The target is the Adenylyl/Guanylyl and SMODS C-terminal sensor domain-containing protein from Mycolicibacterium.

Target sequence: MVPSPWQATLVEACEKWNEIFGNAFPVVTSDELSMEVGDRSHAKHPRTKDWVVDLRPDCSVRISVQKLRGRKGKFRDYRSGGPPIFASAQTTLRFRALTSGDSGASIWWRVTNTGAHARETGVKQLRGDFFRGKGPDCKSPGDNPSINHESAAYTGAHIIEAFMVRGGRVIAQSEPFRVNVFSRKFPVFRR

Starting minibinder sequence: MSEEELAEKYKPMLKALEKLKEEGKSLEDVLYETLEEIAGDLFDEEEIKDMAEDFQDEVVEMYSEARDELPEELREKLDELLGEYMSQ

Predicted starting complex, target first:
Amino acid sequence: MVPSPWQATLVEACEKWNEIFGNAFPVVTSDELSMEVGDRSHAKHPRTKDWVVDLRPDCSVRISVQKLRGRKGKFRDYRSGGPPIFASAQTTLRFRALTSGDSGASIWWRVTNTGAHARETGVKQLRGDFFRGKGPDCKSPGDNPSINHESAAYTGAHIIEAFMVRGGRVIAQSEPFRVNVFSRKFPVFRR
Amino acid sequence: MSEEELAEKYKPMLKALEKLKEEGKSLEDVLYETLEEIAGDLFDEEEIKDMAEDFQDEVVEMYSEARDELPEELREKLDELLGEYMSQ
Repeated sequence: MVPSPWQATLVEACEKWNEIFGNAFPVVTSDELSMEVGDRSHAKHPRTKDWVVDLRPDCSVRISVQKLRGRKGKFRDYRSGGPPIFASAQTTLRFRALTSGDSGASIWWRVTNTGAHARETGVKQLRGDFFRGKGPDCKSPGDNPSINHESAAYTGAHIIEAFMVRGGRVIAQSEPFRVNVFSRKFPVFRR
Repeated sequence: MSEEELAEKYKPMLKALEKLKEEGKSLEDVLYETLEEIAGDLFDEEEIKDMAEDFQDEVVEMYSEARDELPEELREKLDELLGEYMSQ
């Protein structure tokens, strides 16, 4: 019912800019920003890989992220729940799994899209599968499974998790990393 | 959207950018000031700066998509005011 503080704030900012710059300025509405982290039941359980969850107190994994602006190529640290990202900006997020306790463990990733917008876009856009890290093209497996590249091309609230897996066991799981991606409302058309 | 409809959307943008230039302010400055005032409690200074840059980039991208369909005189003026941001 009540939009989150940053959603209401961003709508207010866009309204001010529209007063100054007119209709040629991007418009973001609360509907387009309403990417609540919702039901994650479509996220696959480790058992779908025949893995058993057996968390070891001496093992940990956390996620460090850099935001890579499209054509500009600048790197900036990006925190979980940081500023929302335009889907059109060609932004790549580079996730690094930072581990301790077992250097021989395999690193796996799970990306889960949540919210009504992602769900309504299509079942494939919900994701929730386990995969090895993707390379810089955001499509193909990368050379280093501890690094995953994701394109912020689809709107939604994304949850990214990293897992340490050894001998069919999930021995550590990261805190969920949250990314909000949204679109602007300006009907410039078409290709 | 017709050339005339698109031009009417961009004329206020041109006027505003010309006013900013007269005041010695950039588009990024206005975006930053607004975001800091409204969202300064939610995001730190570097995040606000990054957001302002993102919005500026989005404005430039939207213009780039539309510019070839604008009347030549309007396009030339907007190119001058936005050109430093449009490529590299």

Binding has not been measured, and every structure and outcome described here is a computational prediction.

The first mutant, Tyr10→Trp, alters a residue of the binder's first helix that rests against target Ala24. The substitution is predicted to be harmless but brings no gain, so the starting design remains the parent. Tryptophan meets the same alanine, suggesting that either ring can cover this small side chain.

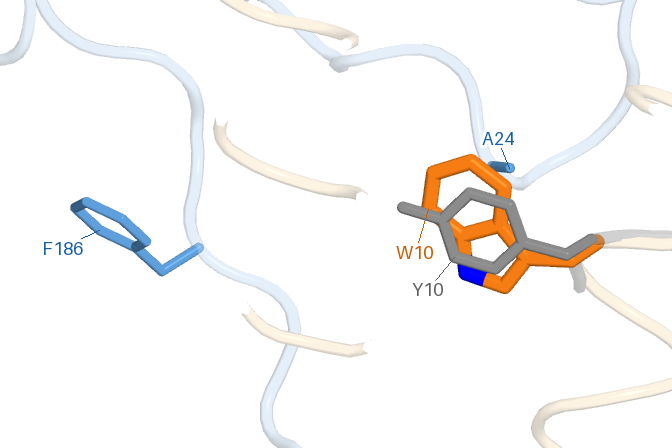
Tyr10→Trp near target Ala24 and Phe186, with the old side chain gray, the new one orange and target residues blue. Dashes in these pictures mark polar contacts in a single prediction; the text goes by what most predictions agree on, which may be fewer bonds.

Tyr10→Pro + Ala16→Phe changes that tyrosine along with an alanine that touches target Ile20 and Phe21. Computed binding goes down. Pro10 lies against target Phe189 and Phe16 against target Phe21 and Ala24, while Phe21 loses its contacts with binder Leu20 and Leu27 and its backbone hydrogen bond with binder Met13. Proline may distort the helix, or the added ring may displace it.

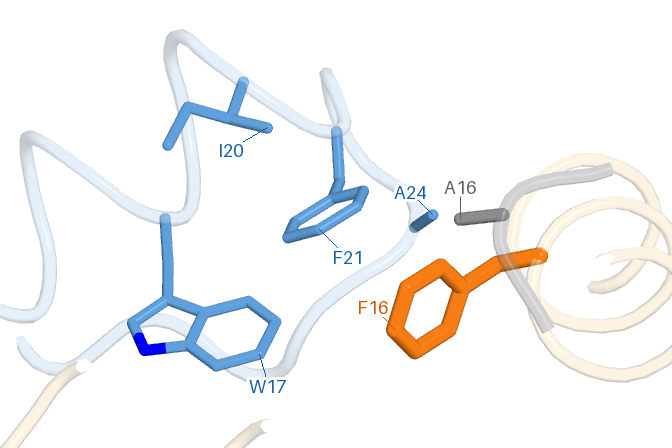
Ala16→Phe with target Trp17, Ile20, Phe21 and Ala24.

In Leu35→Pro + Glu58→Lys, the original leucine, on the second helix, touches target Trp17. The glutamate, on the third, lies against target Pro26 and Phe86, hydrogen-bonds to Ser88 and forms a salt bridge with Arg184. The pair is predicted to be severely damaging, and no reliable bound arrangement emerges. A proline in mid-helix or a positive charge facing arginine could each be responsible.

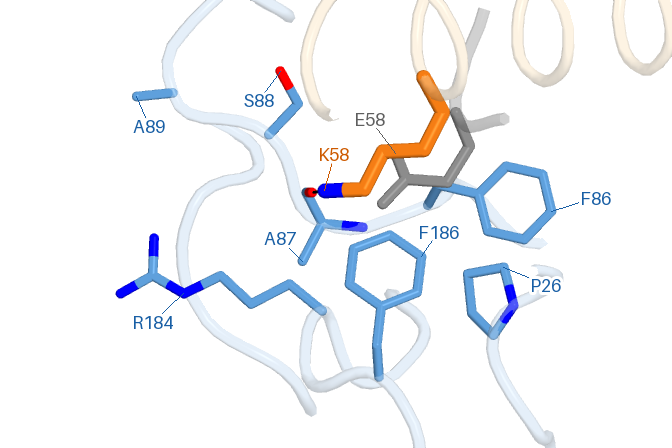
Glu58→Lys with target Pro26, Phe86, Ser88 and Arg184.

Leu20→Val + Leu31→Met replaces a first-helix leucine touching target Phe21 and a second-helix leucine touching target Trp17 and Phe25. This mutant underperforms the parent in silico. Val20 makes no stable contact, and although Met31 adds target Phe21 to the leucine's partners, binder Met13 loses target Phe25. The aromatic patch seems sensitive to side-chain shape as well as hydrophobicity.

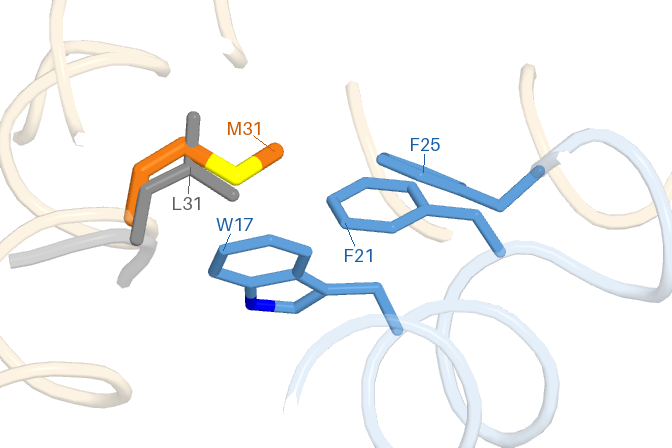
Leu31→Met beside target Trp17, Phe21 and Phe25.

Glu37→Tyr + Asp50→Glu involves a second-helix glutamate that grazes target Lys16 and a third-helix aspartate that forms salt bridges with target Lys67, Arg69 and Arg76. The combination is predicted to be harmful. Tyr37 finds no lasting partner, and Glu50 pairs with Lys67 and Arg76 but not Arg69. The longer acid may fit this basic cluster less well, though its effect is not isolated.

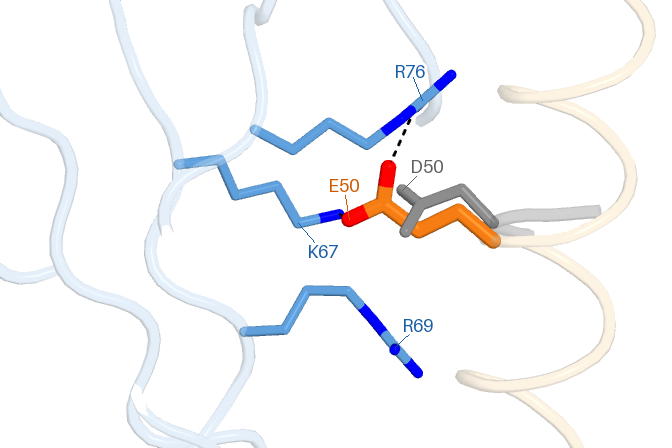
Asp50→Glu with target Lys67, Arg69 and Arg76.

Leu42→Ser + Phe55→Tyr alters a second-helix leucine that contacts target Pro5 and Trp6 and makes a backbone hydrogen bond to Arg79, plus a third-helix ring set among target Leu10, Cys14, Trp17 and Phe86. Computed binding falls. Ser42 has no steady partner, whereas Tyr55 keeps the ring's neighbours and adds target Phe25 and Pro26, hydrogen-bonding to the latter's backbone. Lost hydrophobic contact or the cost of burying a hydroxyl may outweigh that bond.

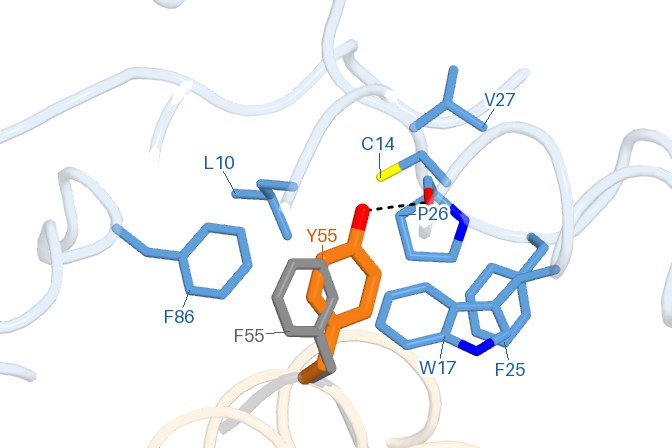
Phe55→Tyr among target Leu10, Cys14, Trp17, Phe25, Pro26 and Phe86.

Leu31→Phe changes only the leucine lying against target Trp17 and Phe25. The substitution is predicted to be damaging. The ring keeps both partners and reaches target Phe21, but binder Met13 loses target Phe25, as in the Met31 mutant, and target Arg69 loses its salt bridge with binder Asp50. A side chain that extends further than leucine probably crowds its neighbours here.

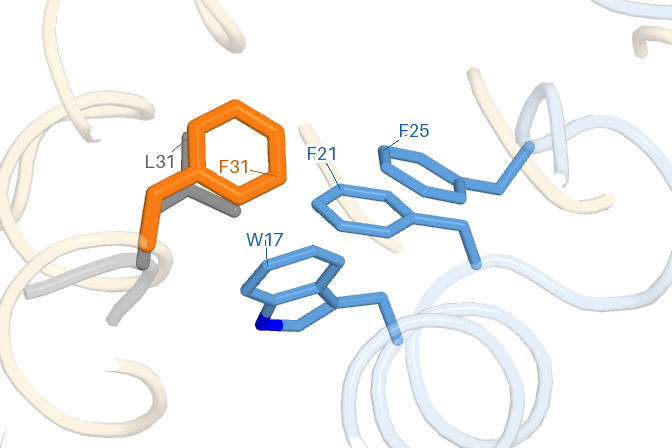
Leu31→Phe with target Trp17, Phe21 and Phe25.

Leu17→Val shortens a first-helix residue that only brushes target Phe21. In silico, the mutant underperforms. Valine brushes the same ring, and binder Glu53 loses some contact with target Arg69, which hardly explains the result. Valine's lower preference for helices may contribute.

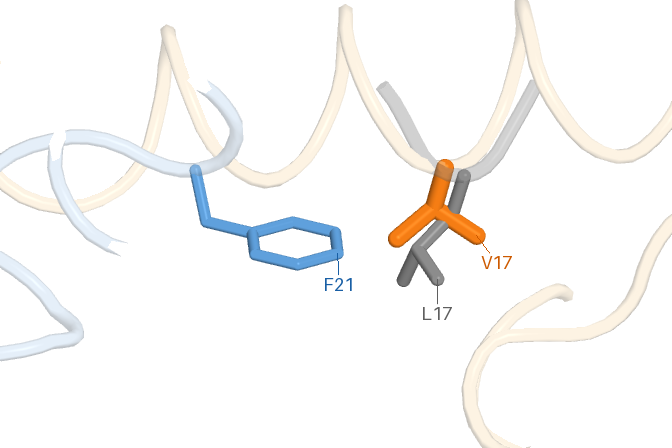
Leu17→Val near target Phe21.

Glu53→Gln neutralizes a third-helix residue that forms salt bridges with target Arg69 and Arg76. The change is predicted to be tolerated, with no advantage, and the parent stays. A backbone hydrogen bond to Arg69 replaces the bridges, which suggests that they contribute little net stability.

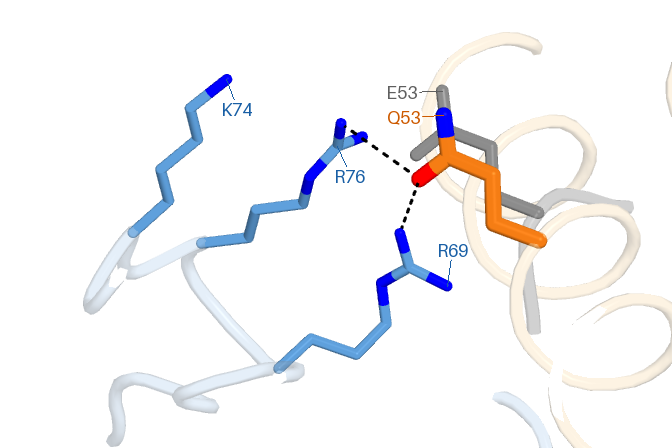
Glu53→Gln with target Arg69, Lys74 and Arg76.

Glu47→Ala trims a residue early in the third helix that touches target Pro83 and forms a salt bridge with Arg79. Computed binding goes up, and this mutant becomes the parent. Ala47 retains only Pro83, but binder Met51 gains target Trp6 and Leu10, and binder Phe43 exchanges target Pro83 for Pro5. A small side chain apparently lets its hydrophobic neighbours settle against the target, which may be worth more than the bridge.

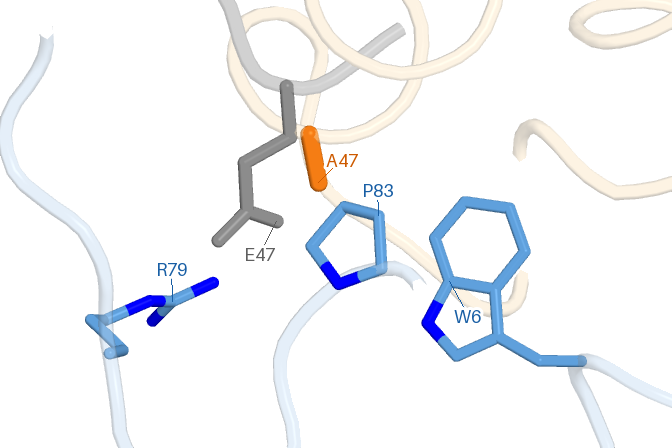
Glu47→Ala beside target Trp6, Arg79 and Pro83.

Further along that helix, Asp54→Gln replaces an acid that pairs with target Lys67 and Arg69 and touches Phe86. The substitution is predicted to be advantageous and is carried forward. Gln54 stays against Phe86 and hydrogen-bonds to the target backbone at Pro84 and Phe86, while binder Phe55 gains target Phe182. The longer amide, able both to donate and to accept hydrogen bonds, probably suits the backbone of this loop.

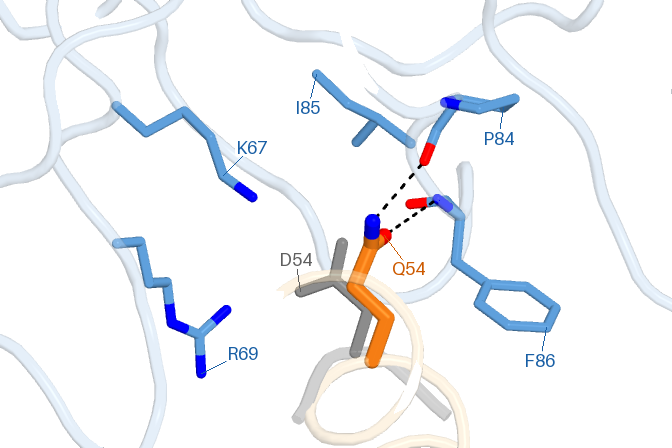
Asp54→Gln with target Lys67, Arg69, Pro84 and Phe86.

Thr34→Tyr + Glu61→Lys changes a second-helix threonine that contacts target Ala13 and Lys16 and hydrogen-bonds to Trp17, along with a third-helix glutamate that has no stable partner in this parent. The mutant outperforms the parent in silico, and both substitutions are kept. Tyr34 covers Ala13 and Lys16 but gives up Trp17, and Lys61 reaches target Ser88. The broad ring may sit well on the target helix, and lysine adds a contact, but neither can be credited separately.

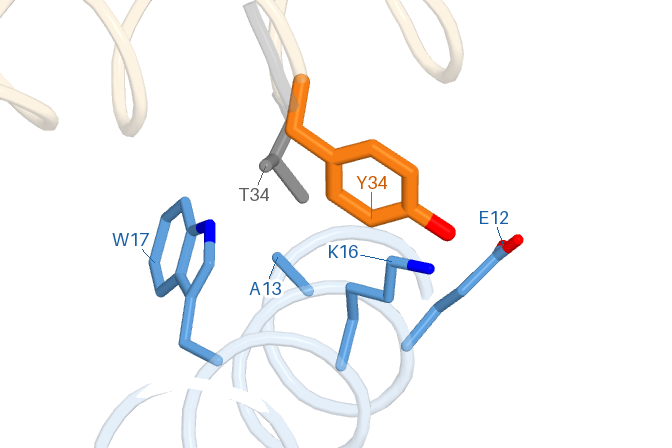
Thr34→Tyr along target Glu12, Ala13, Lys16 and Trp17.

One turn on from Tyr34, Ile38→Met alters a residue seated against target Thr9, Glu12 and Ala13. Computed binding drops sharply. Methionine trades Thr9 for target Lys16, while binder Tyr34 loses Ala13 and binder Phe55 loses target Phe182. The compact, branched isoleucine may hold the binder against this target helix in a way that a flexible chain cannot.

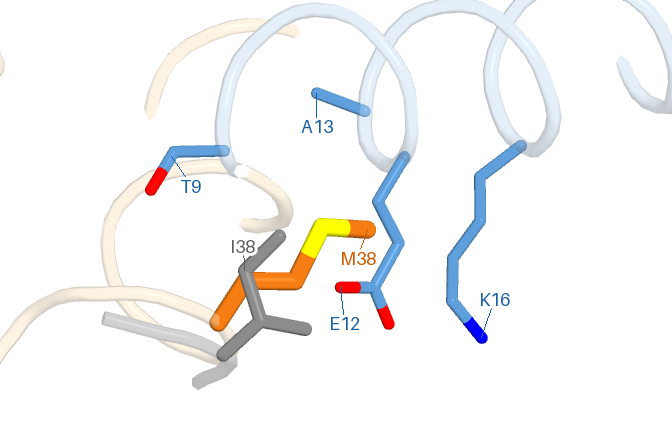
Ile38→Met with target Thr9, Glu12, Ala13 and Lys16.

Ala47→Glu restores the starting residue where alanine now touches target Trp6 and Pro83. The reversal is predicted to be very harmful. Glutamate regains the salt bridge with target Arg79 but leaves Trp6, and binder Ile38, Ala39 and Phe43 lose target Glu12, Thr9 and Pro5, respectively. This supports the inference that a long, charged residue here disturbs the surrounding fit.

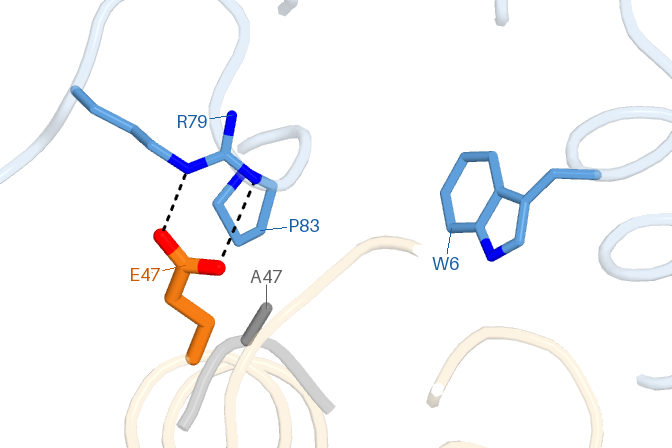
Ala47→Glu with target Trp6, Arg79 and Pro83.

Tyr34→Ile + Gln54→Asp replaces the ring over target Ala13 and Lys16 and the amide bonded to the target backbone at Pro84 and Phe86. The mutant underperforms in silico. Ile34 touches target Ala13, Lys16 and Trp17, while Asp54 pairs with target Lys67 and touches Phe86 without the backbone bonds. Their loss is a likely cause, given the earlier single substitution at position 54, although isoleucine may also contribute.

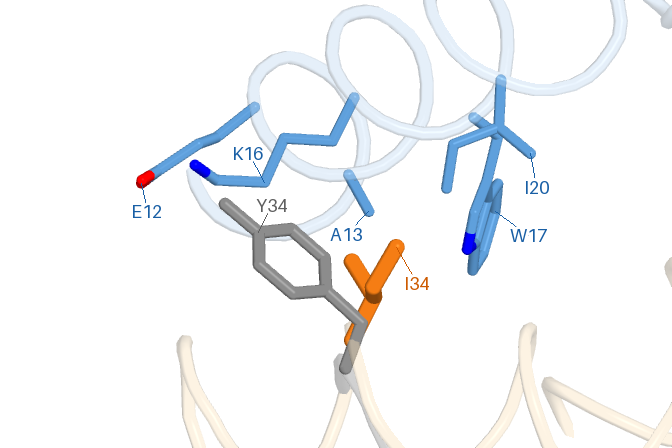
Tyr34→Ile near target Ala13, Lys16 and Trp17.

Leu35→Arg + Ala47→Val alters the leucine against target Trp17 and the alanine against target Trp6 and Pro83. Computed binding goes down steeply, and the binder cannot be placed with confidence. Arginine would bring charge into a hydrophobic contact, and valine may be too bulky for its site. Both mutants lacking Leu35 lose a dependable pose, which implicates that position without isolating it.

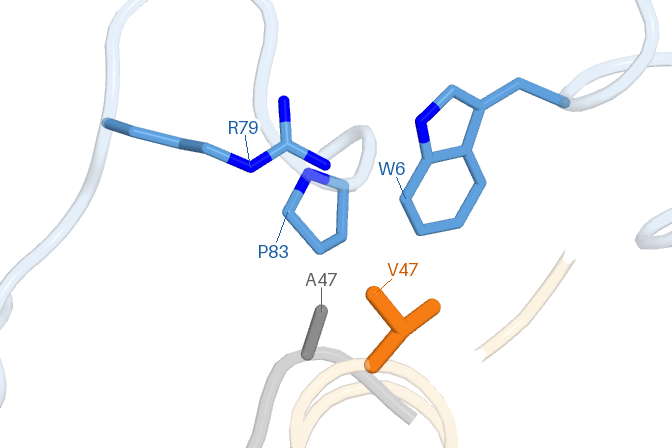
Ala47→Val beside target Trp6, Arg79 and Pro83.

Tyr10→Phe removes the hydroxyl from the ring that rests on target Ala24. The substitution is predicted to be highly damaging, leaving no trustworthy model of the complex. The tyrosine's contact does not explain so large an effect, and because tryptophan is tolerated in the starting design, the hydroxyl itself cannot be called a general requirement.

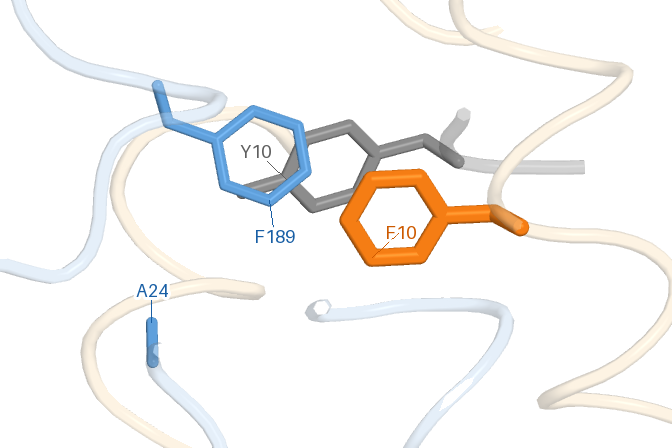
Tyr10→Phe near target Ala24 and Phe189.

Ala47→Gly + Lys61→Arg changes the alanine touching target Trp6 and Pro83 and the lysine touching target Ser88. Computed binding is essentially unchanged, and the parent is retained. Glycine only skims the alanine's partners, while Arg61 hydrogen-bonds to Ser88 and reaches target Ala89. Both substitutions may be neutral, or a small loss may offset a small gain.

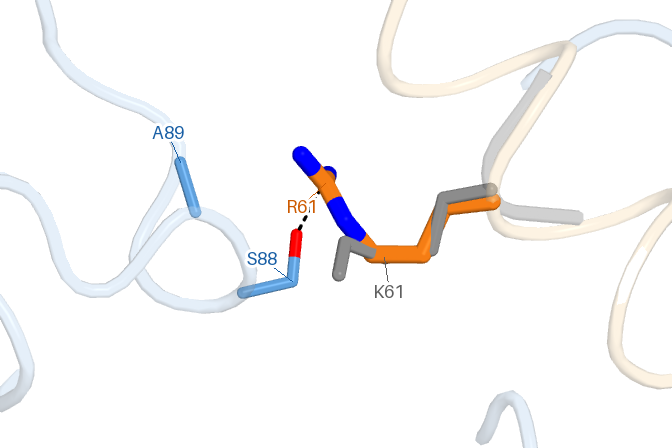
Lys61→Arg with target Ser88 and Ala89.

The best design overall carries Thr34→Tyr + Glu47→Ala + Asp54→Gln + Glu61→Lys. It far outperforms the starting design in silico, and its interface is predicted with confidence.

Final sequence: MSEEELAEKYKPMLKALEKLKEEGKSLEDVLYEYLEEIAGDLFDEEAIKDMAEQFQDEVVKMYSEARDELPEELREKLDELLGEYMSQ

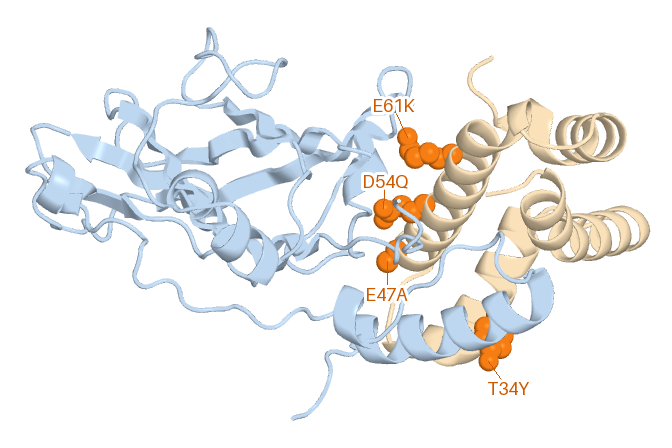
The whole final complex, with the target pale blue, the binder pale orange and side chains that differ from the start as orange spheres.

Against this target, the predictions favor a closely fitted hydrophobic face. Binder Met13, Leu20, Leu27, Leu31, Leu35 and Phe55 cover the patch formed by target Trp17, Phe21 and Phe25, while binder Phe43 and Met51 gather around target Trp6. Single substitutions support leucine at binder positions 17 and 31, isoleucine at 38, a small residue such as alanine at 47, and glutamine at 54 to bond with the target backbone at Pro84 and Phe86. Position 10 is best left as tyrosine, with tryptophan a possible alternative, and Tyr34 and Lys61 are supported as a pair. Binder Glu58 keeps its modelled links to target Ser88 and Arg184, although its contribution is not tested alone.

The predictions disfavor phenylalanine at binder positions 10 and 31, valine at 17, methionine at 38 and glutamate at 47. Less directly, they argue against helical prolines, charge at 35 and shortening Leu20 or Leu42. Although the target offers several basic residues, the modelled interface gains more at positions 47 and 54 from close fit and backbone hydrogen bonds than from salt bridges.